# Side-chain substitutions in a minibinder against a Paenibacillaceae response regulatory domain

The target is a response regulatory domain-containing protein from Paenibacillaceae, and the sequence used here may be one domain of it. Its binding site spans helices and strands, forming a largely hydrophobic surface with several polar and charged residues.

Target sequence: MGEARMYRMLIVDDEAIITDGLYEVFENLQHLELDLYKAYSGPEALQLCHRMRPDIVLSDIRMPEMDGLQLLERIRAMWPKCRVIFFDGT

Starting minibinder, 90 residues: MELIELIYQIIFVVILFAKYLKSKNSKKDFKKFIKYVQELQKSKSEEEKDKILKNFKNFKVYIDNDDGELDEVKEFEKLEKIIKLREKRQ

The two are predicted to dock like this:
């Protein structure tokens, strides 16, 4: 298997317990073949999108400064093939 | 792994993680939770995974759509339609 393609996933949440926890869970699910990155804000997430072009963004919808809809608008404008998944809990 | 299946597995893990965080069990153990997720993904039928997902109602997951808005994932059949529509537009 010469070129196994790993999807790049960026995990975004301003609460580090959630961000770091999800990162660790997915890091231990190697069969998903994900190349993992994390950011703790919308602006940081956009900076990373410019540098490494994720295939998947997994983000909290409720964040200070830049909420999920604002982040989605920026990603769709610049990286239209990127898939964006949001979560919202109580 | 196909993109659709990968996205389903990502959402499944996020829901399990949310359930873990909301657990009021003071003895909960994150390393044991990770092992549980690993075993569940390898050994459980899709029907059993769907049952776990449908029973957790205090957490919502959304995926982007073509209108710049978010569609709530209530059923994984609808997720497949959304993903396939995005692929055809490319």
């Amino acid at each position: 298997m010469g070129e196994a393609r790993m999807y790049r996933m960026l995990i975004v949440d301003d609460e580090a317990i959630i961000t770091d926890g999800l990162y660790e869970v997915f890091e231990n699910l190697q069969h998903l073949e994900l190349d993992l990155y994390k950011a703790y804000s919308g602006p940081e997430a956009l900076q990373l999108c410019h540098r490494m072009r994720p295939d998947i963004v997994l983000s909290d919808i409720r964040m200070p400064e830049m909420d999920g809809l604002q982040l989605l608008e920026r990603i769709r404008a610049m990286w239209p093939k990127c898939r964006v998944i949001f979560f919202d809990g109580t | 792994m196909e993109l659709i299946e990968l996205i389903y597995q990502i959402i499944f893990v996020v829901i399990l993680f949310a359930k873990y965080l909301k657990s009021k069990n003071s003895k909960k153990d994150f390393k044991k939770f990770i092992k549980y997720v690993q075993e569940l993904q390898k050994s459980k039928s899709e029907e059993e995974k769907d049952k776990i997902l449908k029973n957790f109602k205090n957490f919502k997951v959304y995926i982007d759509n073509d209108d710049g808005e978010l569609d709530e994932v209530k059923e994984f059949e609808k997720l497949e339609k959304i993903i396939k529509l995005r692929e055809k537009r490319q």

The binder's first helix lies against target residues including Leu22, Phe26, Leu32, Ile56 and Phe87. Its second helix follows the target from Gly21 to His31, and its first strand pairs with the target strand that carries Val84, Phe86 and Asp88.

All structures and outcomes here come from a structure prediction model, with no experimental check. Each design is made from the best one so far, called the template, and compared with it. Substitutions are always in the binder, and target residues are labelled as such.

1. Phe30Asn/Gln90Trp is predicted to bind more weakly than the starting design, which remains the template. In the second helix, Phe30 covers target Gly21, Glu24 and Val25, whereas asparagine offers only a hydrogen bond to target Glu24. At the chain's end, Trp90 loses the contact that glutamine makes with target Lys81. Trading a broad nonpolar contact for a hydrogen bond is a plausible cost, though either substitution could be responsible.

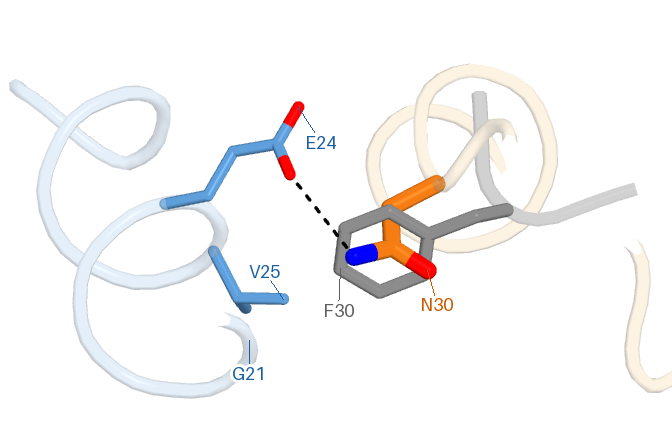
Phe30Asn, with the old side chain in gray, the new one in orange, and target Gly21, Glu24 and Val25 in blue. Each close-up shows one of several predicted models, with close polar atoms joined by dashes; the text goes by what most predictions agree on, which may be fewer bonds.

2. Ile52Tyr scores above the template. Position 52 lies in the third helix, where neither side chain makes a lasting contact with the target. Elsewhere, Gln41 stops packing against target His31 but keeps its hydrogen bond. The contacts do not explain the gain. This design becomes the template.

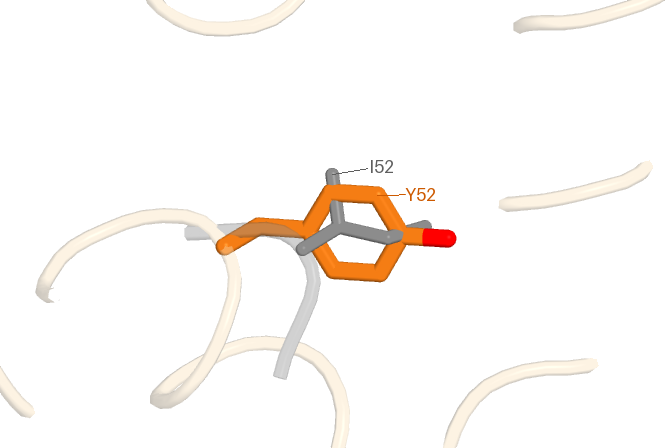
Ile52Tyr, with no target residue near enough to be drawn.

3. Gln38Arg scores about level with the template and is not kept. Both side chains reach from the second helix to hydrogen-bond with the backbone of target Asn28. Arginine gives up the packing against target Leu29, and Ile34 loses touch with target Glu24, with no evident net cost.

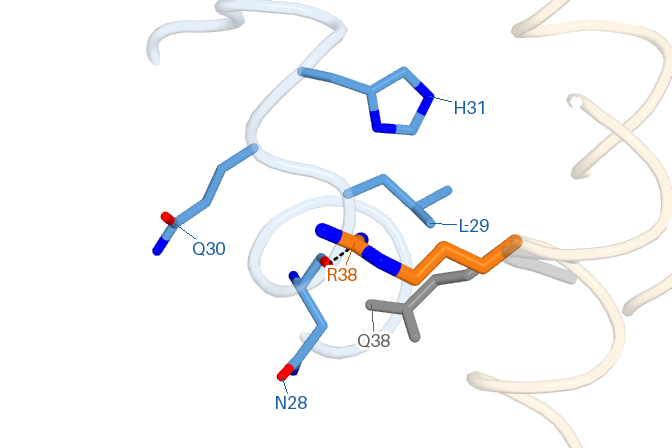
Gln38Arg beside target Asn28, Leu29, Gln30 and His31.

4. Val14Asp/Phe17Tyr is expected to be a weaker binder, so the template stands. Both positions are in the first helix. Val14 sits among target Phe26, Leu58 and Phe87, and aspartate keeps only the latter two. Tyr17 gains a hydrogen bond to the backbone of target Ile17 but loses target Val25. Placing a carboxylate among hydrophobic side chains strips it of water, which probably hurts here, although the two substitutions are not separated.

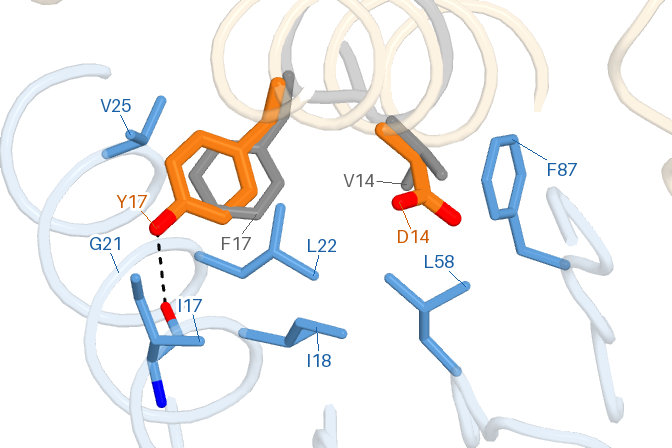
Val14Asp/Phe17Tyr among target Ile17, Ile18, Gly21, Leu22, Val25, Leu58 and Phe87.

5. Glu2Ser/Gln41Ser is favored by the calculation, and both substitutions enter the template. Position 2, in the opening loop, has no stable target contact before or after. In the second helix, serine preserves glutamine's hydrogen bond to target His31, and neighboring Lys42 now packs against that histidine. Meanwhile, Asp64 loses some contact with target Val84 while keeping their backbone pairing. These mixed changes do not reveal which substitution helps.

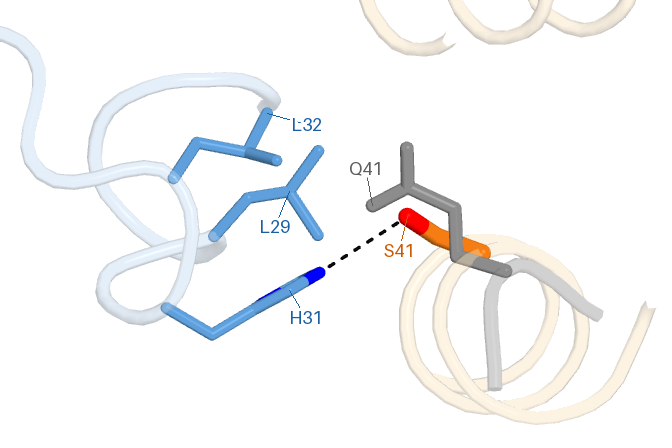
Gln41Ser with target Leu29, His31 and Leu32.

6. Gly68Phe scores below the template and is dropped. This loop glycine only grazes target Arg76, and phenylalanine finds no steady partner. Leu70 loses target Leu69 and Phe86, and Arg86 loses a hydrogen bond to the backbone of target Pro80, although Tyr62, Leu79 and Ile82 gain contacts. Glycine allows backbone shapes that other residues resist, so replacing it may distort the loop and shift nearby packing.

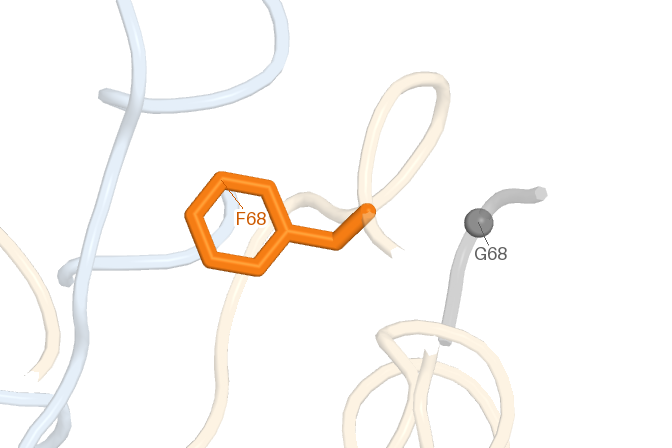
Gly68Phe, with the old binder laid onto the new pose and no target residue close enough to draw.

7. Glu48Thr/Ile63Leu is inferior by the score and is set aside. Position 48, in the third helix, does not engage the target with either residue. At position 63, in the first strand, both side chains just brush target Val84 and Ile85, while Ile10 gains contact with target Ile85. The contacts leave the decline unexplained. One possibility is that beta-branched isoleucine supports a strand better than leucine does.

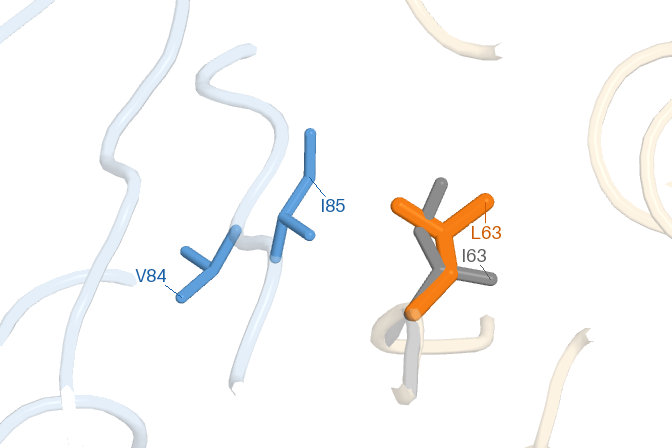
Ile63Leu next to target Val84 and Ile85.

8. Tyr62Trp/Asp64Tyr is predicted to bind much more weakly, and the template is unchanged. Both strand positions keep their backbone hydrogen bonds, to target Phe86 and Val84 respectively. Trp62 still touches target Ile61 and adds packing against target Phe86. Tyr64 rests on target Leu72 and Arg76 but cannot form aspartate's salt bridge to that arginine. The missing charge pair is a likely cause, though the bulk of either new ring may contribute.

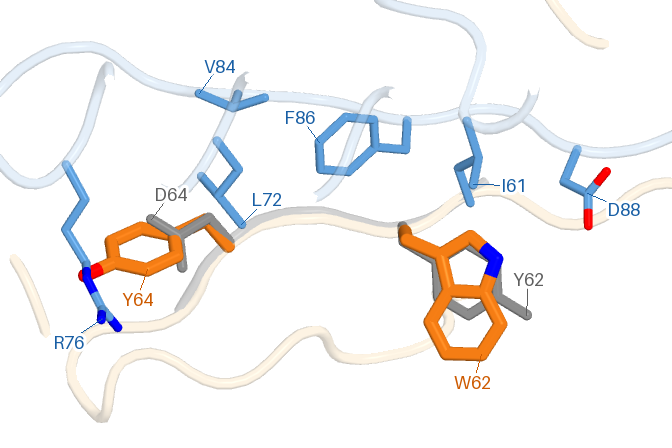
Tyr62Trp/Asp64Tyr with target Ile61, Leu72, Arg76, Val84, Phe86 and Asp88.

9. Met1Pro/Asp66Gly is predicted to bind more tightly and becomes the template. Proline gives up methionine's contact with target Leu32, and loop position 66 has no persistent target contact in either form. Direct contacts therefore do not account for the improvement. Glycine might ease the turn after the first strand, but its effect cannot be separated from the proline's.

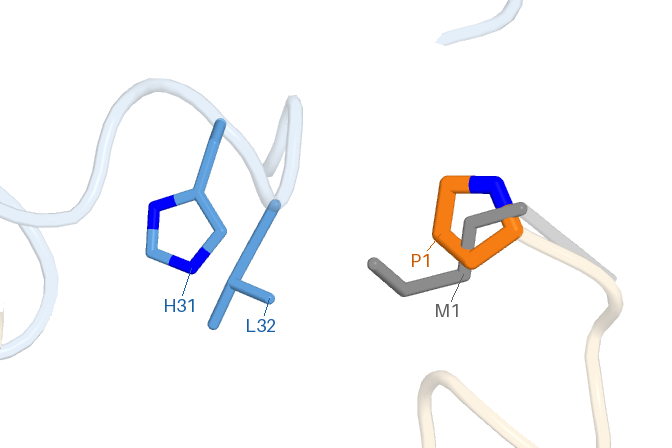
Met1Pro near target His31 and Leu32.

10. Ser41Gln, which restores the original residue, leaves predicted binding about the same. Serine's hydrogen bond to target His31 disappears, and glutamine only skims target Leu29, His31 and Leu32. That bond appears dispensable, and the reversal cautions against crediting the gain in design 5 to Ser41 alone. The template keeps serine.

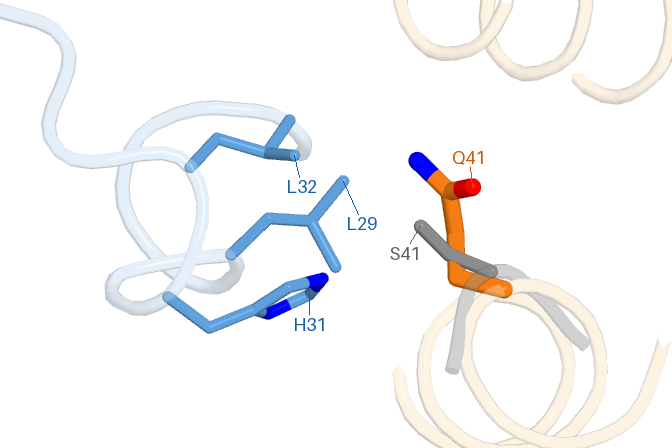
Ser41Gln alongside target Leu29, His31 and Leu32.

11. Ala18Leu/Leu21Val is neither favored nor disfavored, and is not adopted. In the first helix, Leu18 reaches target Phe87, which alanine does not, and Val21 settles against target Ile18, which leucine hardly meets. However, Phe59 loses target Phe87 and Asp88, and Ile10 loses target Ile56. The new packing may simply replace packing that already exists.

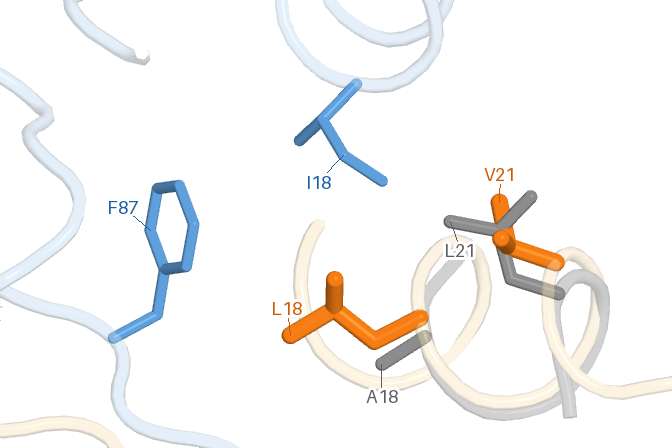
Ala18Leu/Leu21Val with target Ile18 and Phe87.

12. Leu3Ile/Gln38Lys scores on a par with the template, which stays in place. Early in the first helix, Ile3 keeps the contact with target Tyr7 and adds target Arg83, while Arg86 stops packing against that arginine. Lys38 remains against target Leu29 but lacks the hydrogen bond to the backbone of target Asn28. These changes may be individually minor, or they may cancel.

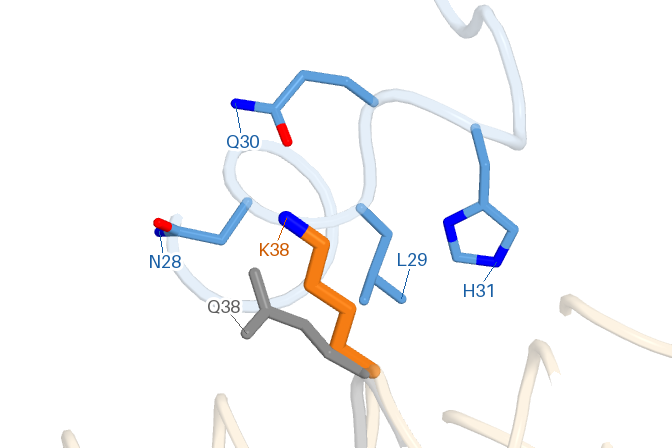
Gln38Lys beside target Asn28, Leu29, Gln30 and His31.

13. Val13Ala/Asp67Asn makes no clear difference to the score and is not carried forward. In the first helix, the smaller alanine holds on to target Phe26 but no longer reaches target Leu29. Loop position 67 has no regular target partner either way. Ile7 and Phe33 lose packing against target Ile85 and Val25 respectively, while Gln9 gains a hydrogen bond to target His31 that may partly compensate.

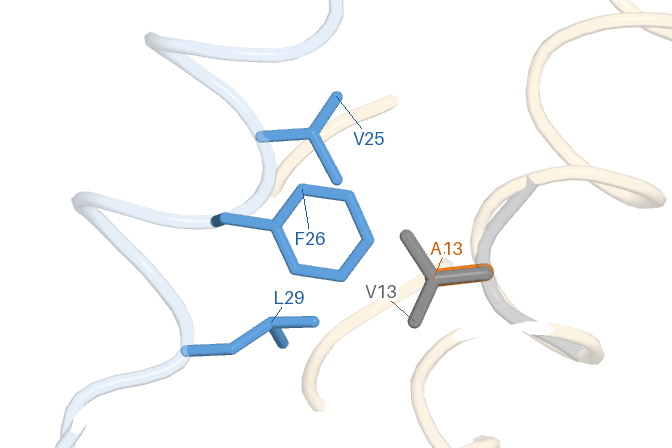
Val13Ala with target Val25, Phe26 and Leu29.

14. Asp64Glu is expected to bind about as well as the template, which retains aspartate. The longer side chain preserves the salt bridge to target Arg76, the packing against target Leu72 and the backbone pairing with target Val84. Ile63 and Leu70 lose some packing. Read alongside design 8, this suggests that negative charge matters more at position 64 than exact length.

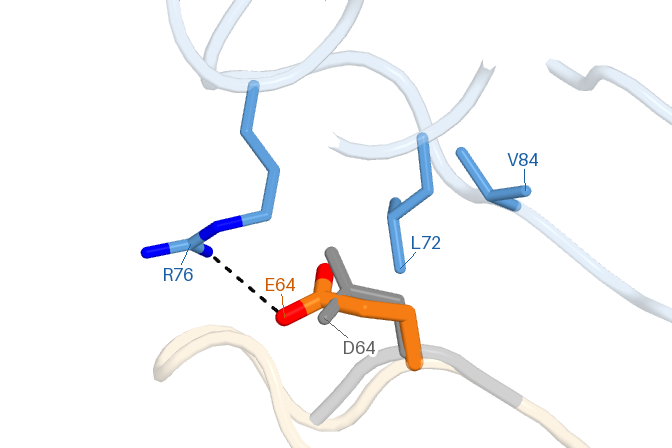
Asp64Glu with target Leu72, Arg76 and Val84.

15. Leu6Met/Val61Ile scores far below the template and is discarded. In the first helix, methionine meets target Tyr7, Leu32 and Leu34, just as leucine does, and Leu3 even gains contacts. Strand position 61 stays in marginal contact with target Ile85 and Phe86 and no longer brushes target Phe87. Such modest changes do not explain so large a drop. Methionine's flexibility or crowding by the larger isoleucine could be involved.

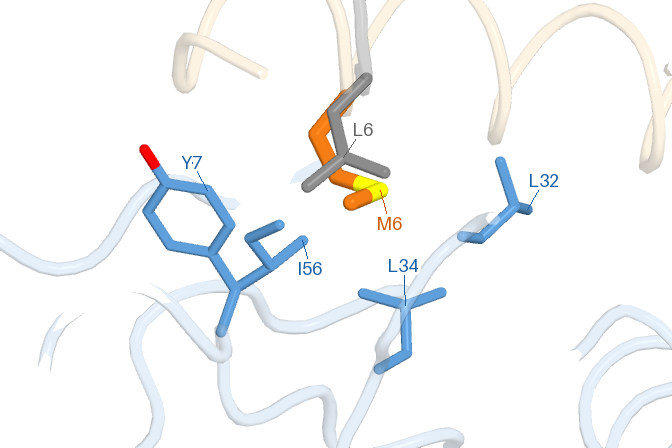
Leu6Met among target Tyr7, Leu32, Leu34 and Ile56.

16. Phe17Ile/Phe33Leu is strongly disfavored by the calculation, so both phenylalanines stay. The ring of Phe17 spans target Ile18, Gly21, Leu22 and Val25, whereas isoleucine reaches only the last two. In the second helix, Leu33 keeps the contact with target Val25, but Phe30 loses it. Target Gly21 has no side chain and probably leaves a hollow that a flat ring covers well, although shrinking Phe33 may share the blame.

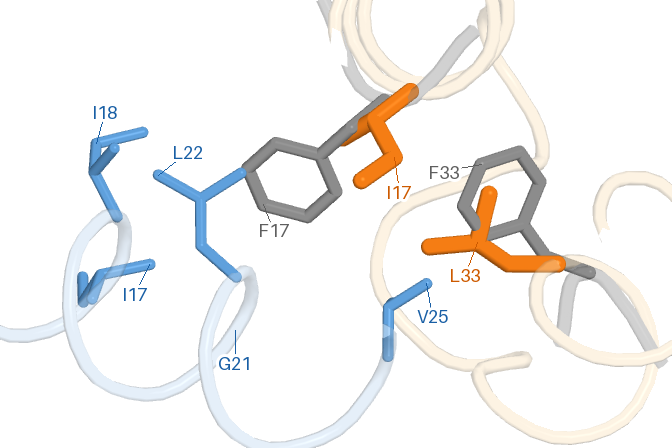
Phe17Ile/Phe33Leu with target Ile17, Ile18, Gly21, Leu22 and Val25.

17. Gln38Lys on its own scores about the same as the template and is not kept. As in design 12, lysine packs against target Leu29 without bonding to the backbone of target Asn28. Arginine in design 3 makes the opposite trade, so neither interaction seems essential by itself.

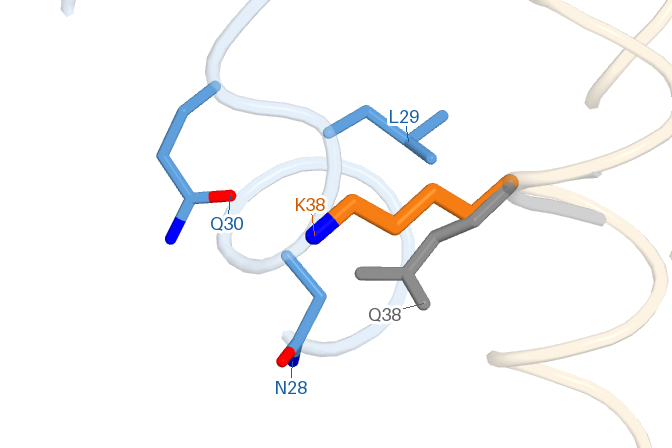
Gln38Lys next to target Asn28, Leu29 and Gln30.

The best design overall is design 9, which carries Met1Pro/Glu2Ser/Gln41Ser/Ile52Tyr/Asp66Gly. It scores far above the starting design, and its interface is predicted with confidence.

Final sequence: PSLIELIYQIIFVVILFAKYLKSKNSKKDFKKFIKYVQELSKSKSEEEKDKYLKNFKNFKVYIDNGDGELDEVKEFEKLEKIIKLREKRQ

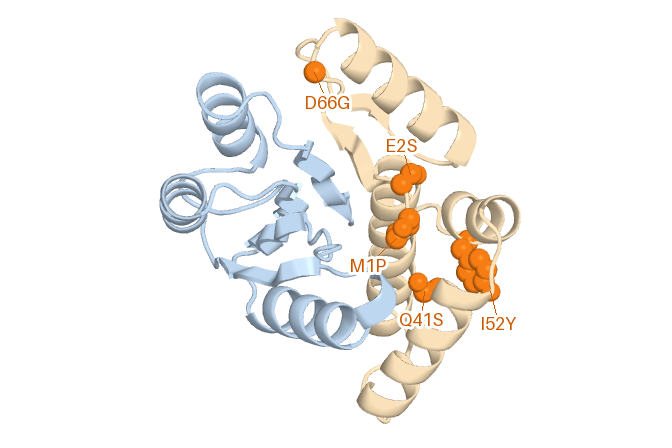
The final complex, with the target in pale blue, the binder in pale orange and the side chains that differ from the start as orange spheres.

Against this target, the predictions favor a hydrophobic helical face beside a paired strand. Binder Leu6, Ile10 and Val14 supply aliphatic side chains to the surface around target Phe26, Leu34 and Leu58. Phe17, Phe30 and Phe33 lay aromatic rings on the target helix around Gly21 and Val25. Binder positions 60, 62 and 64 pair through their backbones with target Asp88, Phe86 and Val84, and position 64 suits either acidic residue opposite target Arg76.

The predictions tolerate glutamine, arginine or lysine at binder position 38, and serine or glutamine at 41. They favor Tyr52, along with the pairs Ser2/Ser41 and Pro1/Gly66. Of these five residues only Ser41 steadily contacts the target, so positions outside the main interface are worth exploring.

The calculations argue against a bulky replacement for Gly68. Less certainly, because the evidence comes from paired substitutions, they also disfavor a charge at position 14, loss of the rings at 17, 30 or 33, and loss of the acid at 64. Even conservative swaps at Leu6, Val61 and Ile63 occur in lower-scoring designs, so the predictions favor leaving those residues as they are.